Side-chain choices in a minibinder against an abortive phage infection protein

The target was an abortive phage infection protein from Lactobacillaceae, and the sequence used may represent a single domain of it.

Target sequence: MAEASTDYNQLLNKLESGEIDKIEVKPESFMQFQTAYMNFDHRKRVIGSATEGGVITYVYERDDQNKTS

Starting binder, a 93-residue minibinder: SIEKEVEREAKKIVKEMLRLVREAKKEGLDGVKLSRELPVEYILKVIELLFKKGFRNVKFRNEEIKGKEEIVISAFYPIKGSPFPIEVELEVN

Modelled complex:
Amino acid sequence: MAEASTDYNQLLNKLESGEIDKIEVKPESFMQFQTAYMNFDHRKRVIGSATEGGVITYVYERDDQNKTS
Amino acid sequence: SIEKEVEREAKKIVKEMLRLVREAKKEGLDGVKLSRELPVEYILKVIELLFKKGFRNVKFRNEEIKGKEEIVISAFYPIKGSPFPIEVELEVN
Repeated sequence: MAEASTDYNQLLNKLESGEIDKIEVKPESFMQFQTAYMNFDHRKRVIGSATEGGVITYVYERDDQNKTS
Repeated sequence: SIEKEVEREAKKIVKEMLRLVREAKKEGLDGVKLSRELPVEYILKVIELLFKKGFRNVKFRNEEIKGKEEIVISAFYPIKGSPFPIEVELEVN
């Protein structure tokens, strides 16, 4: 479970490297995550999926992003 | 209040998304798109209402269009008697 931490920059780096498989972002942390996300160079590969409880799970899209679109 | 304004604006958007689903169903379309100005902090309420109104598989990503970041939200609406849902893409700018 992703800690409700303030350092999403580190989590995004770990997500990109594969050290973690996903980042779960609670509704109260969404805007904080958005700030780090906008500074992340490979943000186009980070895909969010929302759940009914409002938690958004972000994964890093691999191999499917080798082509330009 | 700000909370009531957020809910009001989110309701307008989801209502329009539902209207587009109904039109797409009548026309036999697989999906529709709309674009709206919406502050990023309102997005969570939109997502909440999407689920309450029966949308599923709500996903989003950021896309860069002409040097600007836009959030694209995709959601699927199941249709009774059909194996094919209707996709609605909301572009938030």

All structures and outcomes described here were predicted by computation, and none was measured in an experiment.

The site on the target had a helical side, including P27, F30, M31, Q34, Y37, M38, R43 and K44, and a sheet side, including V46 through T51, I56 and Y58. The starting binder laid its second helix across both. Its second strand and the preceding loop made backbone hydrogen bonds with target G48 and A50, and two of its glutamates formed salt bridges with target R43 and K44. Each mutant was made from, and compared with, the best design so far, called the parent.

1. V58W, in the loop before the binder's second strand, was predicted to bind far more weakly and was dropped. Valine had rested against target A50 and shared a backbone hydrogen bond with it. The mutant could not be placed reliably on the target, so its contacts were unknown. The bulky indole may not have fitted where the two backbones came so close.

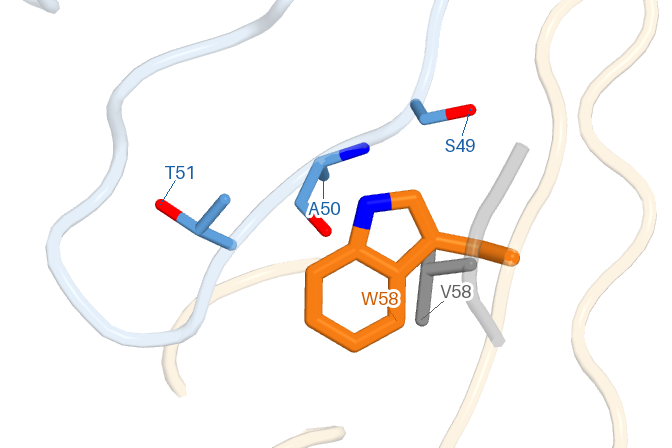
V58W overlaid on the parent's pose near target S49, A50 and T51, with the old side chain in gray, the new one in orange and target residues in blue. Dashes in these pictures mark polar contacts in a single prediction; some don't hold up in repeat predictions, and the text doesn't count them.

2. With I71L, in the binder's third strand, predicted affinity was higher, and this mutant became the parent. Isoleucine had only grazed target Q34, and leucine made no lasting contact with the target, so the contacts did not explain the gain.

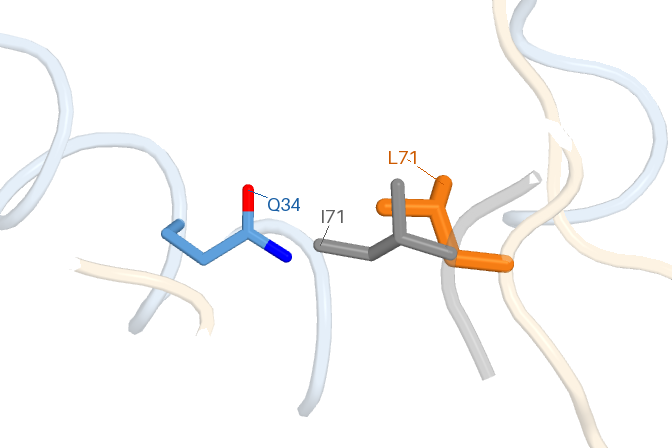
Binder mutation I71L beside target Q34.

3. N62S, in the binder's second strand, left predicted affinity about the same, and the parent was kept. Asparagine had lain against target Y37 and made two hydrogen bonds to it, one from the backbone. Serine kept the backbone bond and the packing and also touched target R43. The lost bond apparently mattered little, or the new contact offset it.

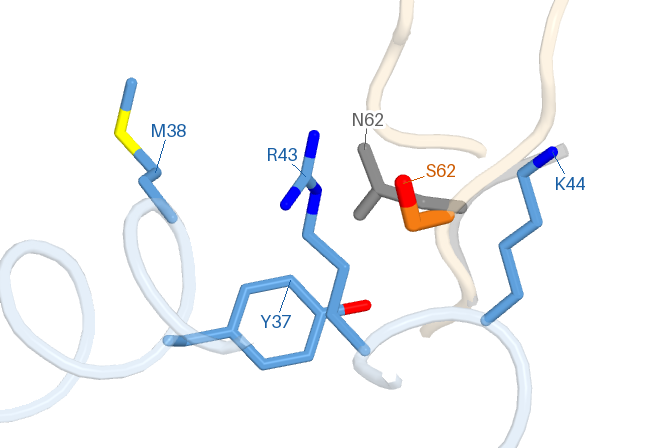
Binder mutation N62S with target Y37, M38, R43 and K44.

4. The modelled interface held level with E41Y, in the binder's second helix, and the mutation was not kept. Tyrosine leaned on target M31 as glutamate had, so the aromatic ring found no additional partner.

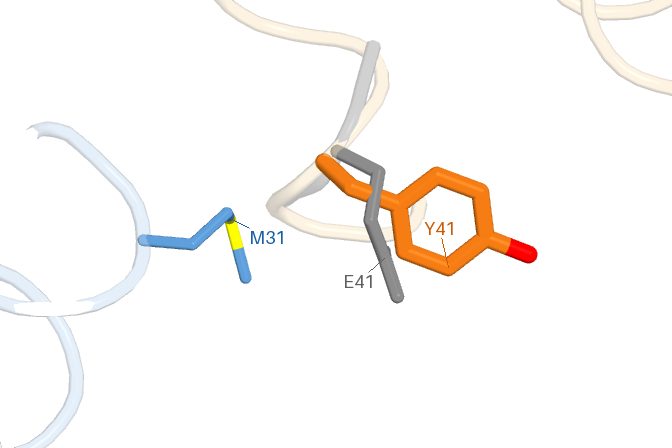
Binder mutation E41Y beside target M31.

5. E64N, in the binder's second strand, made little difference to predicted binding and was set aside. The salt bridge to target K44 gave way to a glancing contact. Such charge pairs often yield little net energy, because both partners must shed water to meet, and that may have applied here.

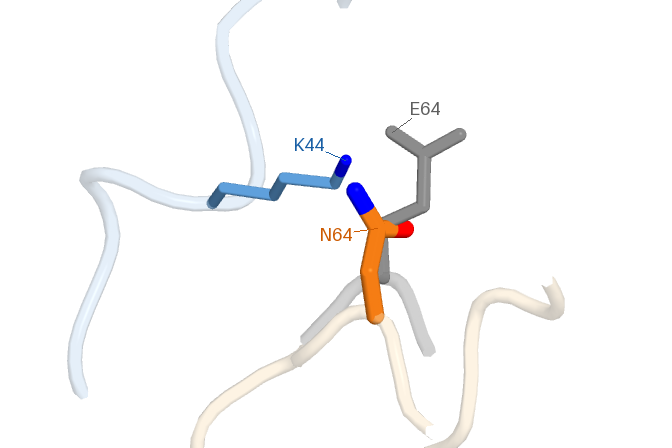
Binder mutation E64N beside target K44.

6. Reversing a charge on the binder's second helix with E41K left predicted affinity essentially unchanged, so the parent stood. Lysine only brushed target M31, which suggested that glutamate's fuller contact there was worth little.

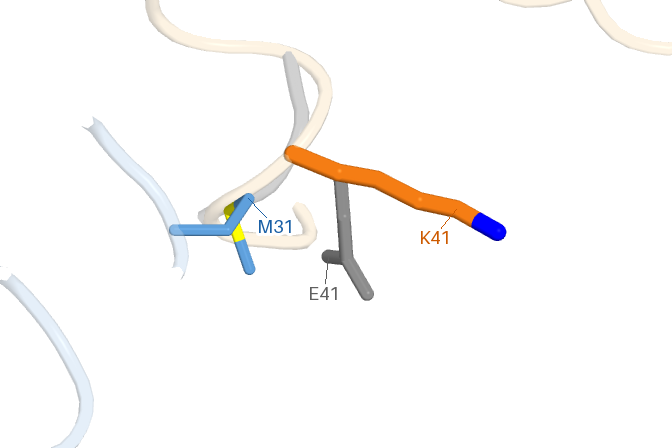
Binder mutation E41K next to target M31.

7. The E41Q mutant was predicted to bind about as tightly as the parent and did not replace it. Glutamine preserved glutamate's approximate shape and its contact with target M31, so the negative charge seemed dispensable.

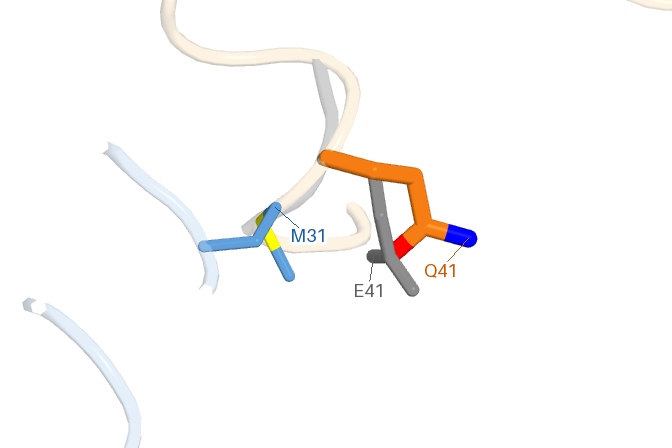
Binder mutation E41Q with target M31.

8. E41R neither boosted nor diminished predicted binding appreciably, and the binder kept its glutamate. Arginine's long side chain still lay against target M31, but pairing that contact with a positive charge brought no evident benefit.

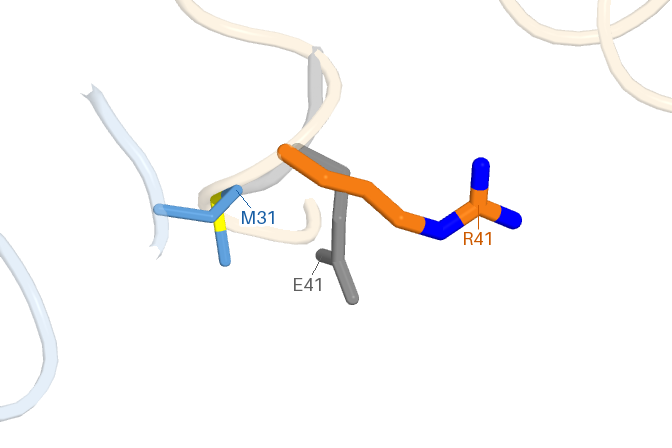
Binder mutation E41R near target M31.

9. Predicted affinity stayed level with E23K, in the binder's first helix, and the mutation was not carried forward. Neither residue made a persistent contact with the target, which probably left the charge reversal little to act on.

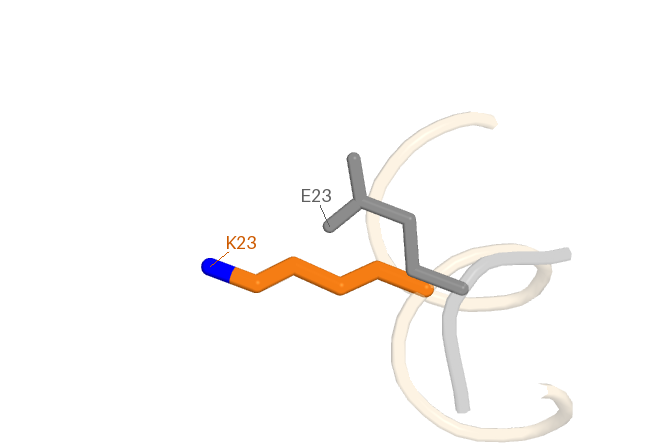
Binder mutation E23K, with no target residue near enough to draw.

10. E41S, back on the binder's second helix, left the modelled interface about as good as before and was not adopted. Even the short serine touched target M31, as glutamate had. Acidic, basic, neutral polar and aromatic side chains had now all fared alike, marking this as a tolerant position.

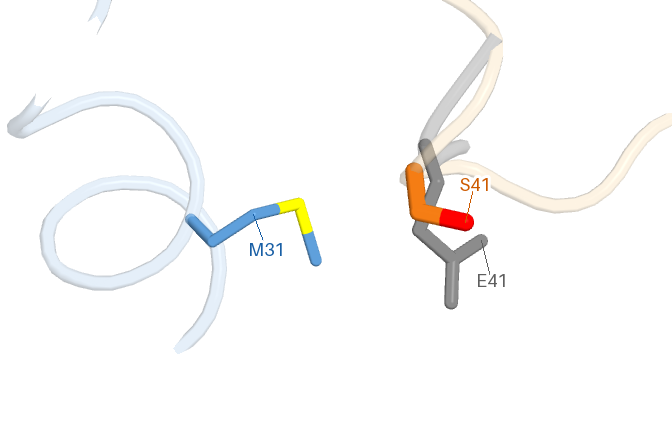
Binder mutation E41S alongside target M31.

11. N62I, in the binder's second strand, was predicted to boost binding, and the mutant became the parent. Isoleucine gave up both hydrogen bonds to target Y37 but packed against Y37, M38 and R43, while binder E69 lost its packing against target R43. An aromatic ring, a methionine and the aliphatic stem of an arginine can form a largely nonpolar patch. Covering it probably outweighed the lost bonds, a reading consistent with the lack of gain from the small, polar serine.

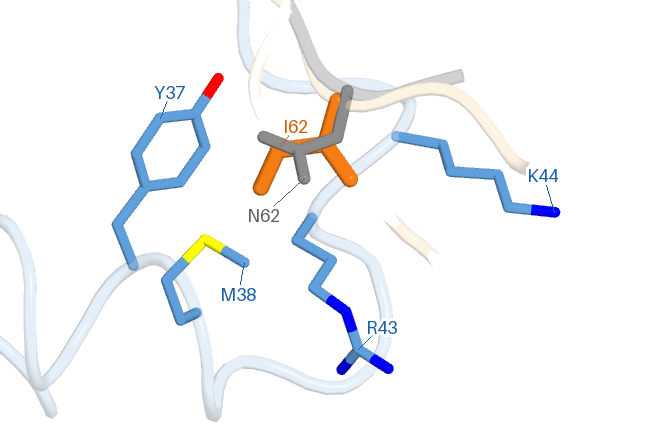
Binder mutation N62I among target Y37, M38, R43 and K44.

12. The modelled interface improved with F60L, on the same binder strand, and this mutant took over as parent. Like phenylalanine, leucine sat against target F30, G48 and I56 and kept the backbone hydrogen bond with G48. The unchanged partners offered no explanation, although a smaller, more flexible side chain may have fitted the space with less strain.

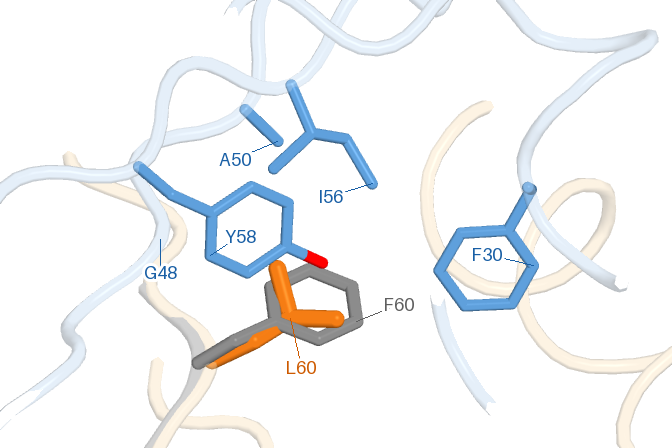
Binder mutation F60L among target F30, G48, A50, I56 and Y58.

13. V46F, in the binder's second helix, had no clear effect on predicted affinity and was passed over. Neither side chain engaged the target consistently. Binder V40 and L60 both lost contact with target F30, perhaps through a small shift around the larger ring, but at no evident cost.

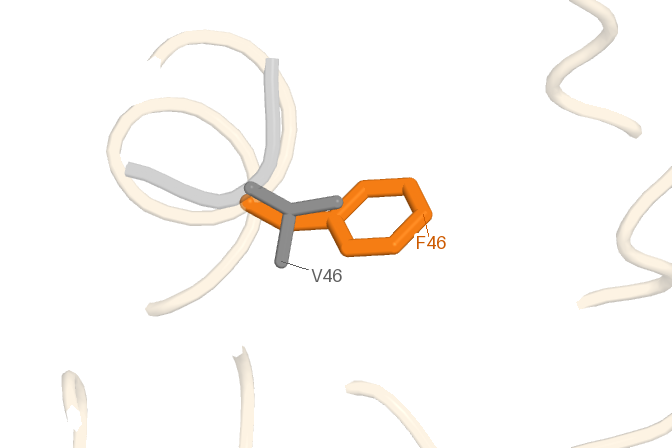
Binder mutation V46F, with no target residue close enough to show.

14. With I62L, in the binder's second strand, predicted binding was much the same, so isoleucine stayed. Leucine covered the same target residues, Y37, M38 and R43, although binder L60 lost touch with target F30. The patch seemed to suit a nonpolar side chain of this size regardless of where it branched.

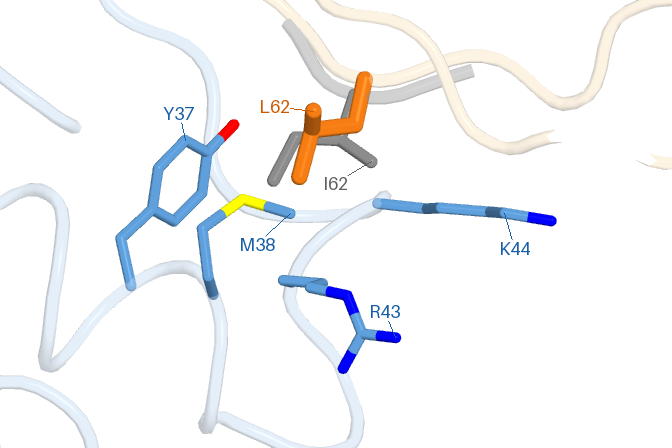
Binder mutation I62L with target Y37, M38, R43 and K44.

15. The modelled interface deteriorated with L44W, in the binder's second helix, and the parent was retained. Leucine had touched both P27 and F30 of the target, whereas tryptophan reached only P27. The indole was probably too large to settle where leucine had sat.

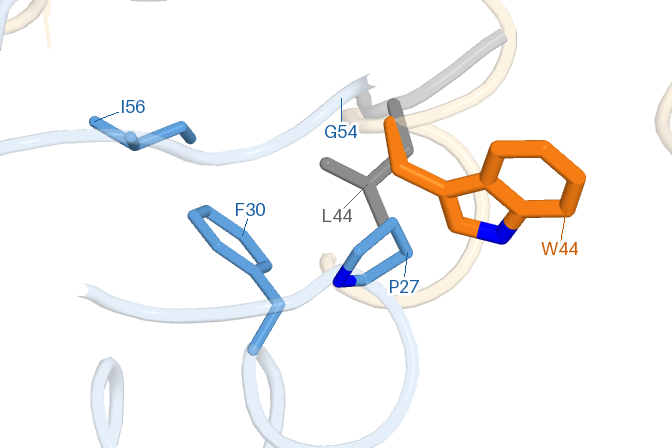
Binder mutation L44W near target P27, F30, G54 and I56.

16. E64A, in the binder's second strand, left predicted affinity about where it was and was not kept. Alanine could not form the salt bridge and scarcely reached target K44. Together with E64N, this suggested that the charge pair contributed little.

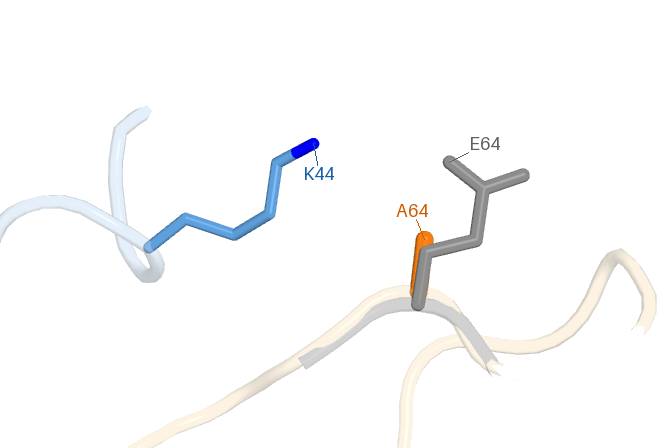
Binder mutation E64A next to target K44.

17. S1N, in the loop at the binder's amino terminus, was neutral for predicted binding, and the parent stood. Neither serine nor asparagine stayed in contact with the target, which likely explained the indifference.

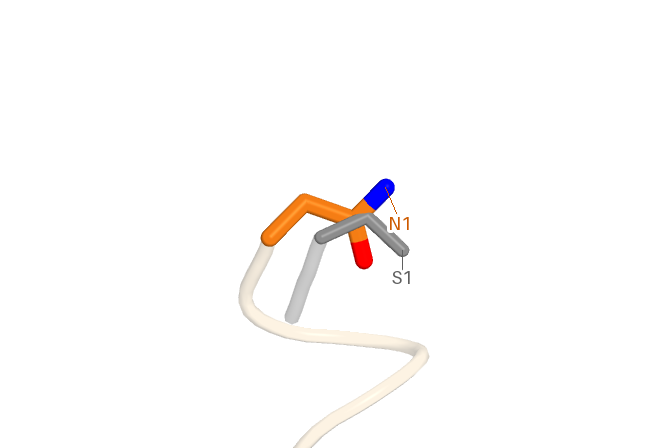
Binder mutation S1N, with no target residue near enough to appear.

The best design overall was mutant 12, which carried I71L, N62I and F60L. It was predicted to bind far more tightly than the starting binder, and its interface was modelled with confidence.

Final sequence: SIEKEVEREAKKIVKEMLRLVREAKKEGLDGVKLSRELPVEYILKVIELLFKKGFRNVKLRIEEIKGKEELVISAFYPIKGSPFPIEVELEVN

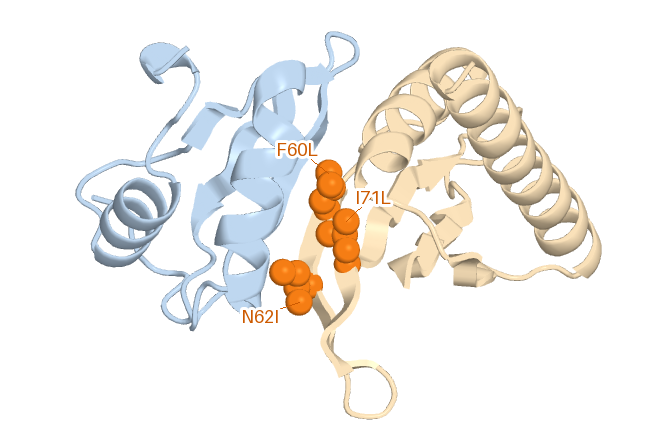
The whole final complex, with the target in pale blue, the binder in pale orange and the side chains changed from the start as orange spheres.

Taken together, the predictions favored a binder that paired its backbone with target G48 and A50 and surrounded that pairing with moderately sized aliphatic side chains. On the binder, that meant valine at 58 against target A50, leucine at 60 against target F30, G48 and I56, and leucine at 44 against target P27 and F30. Binder position 62 did best with isoleucine or leucine over target Y37, M38 and R43, and leucine was preferred at binder position 71 for reasons the contacts did not reveal. Binder V40, I43, I47, F51, R61 and E69 completed the interface, but they were never varied, so their preferences remained untested. Binder positions 41 and 64 touched the target yet accepted every substitution tried, and changes away from the interface at 1, 23 and 46 brought no gain. The choice to avoid was tryptophan at binder position 44 and, above all, at 58, where its bulk probably left the modelled interface unable to close.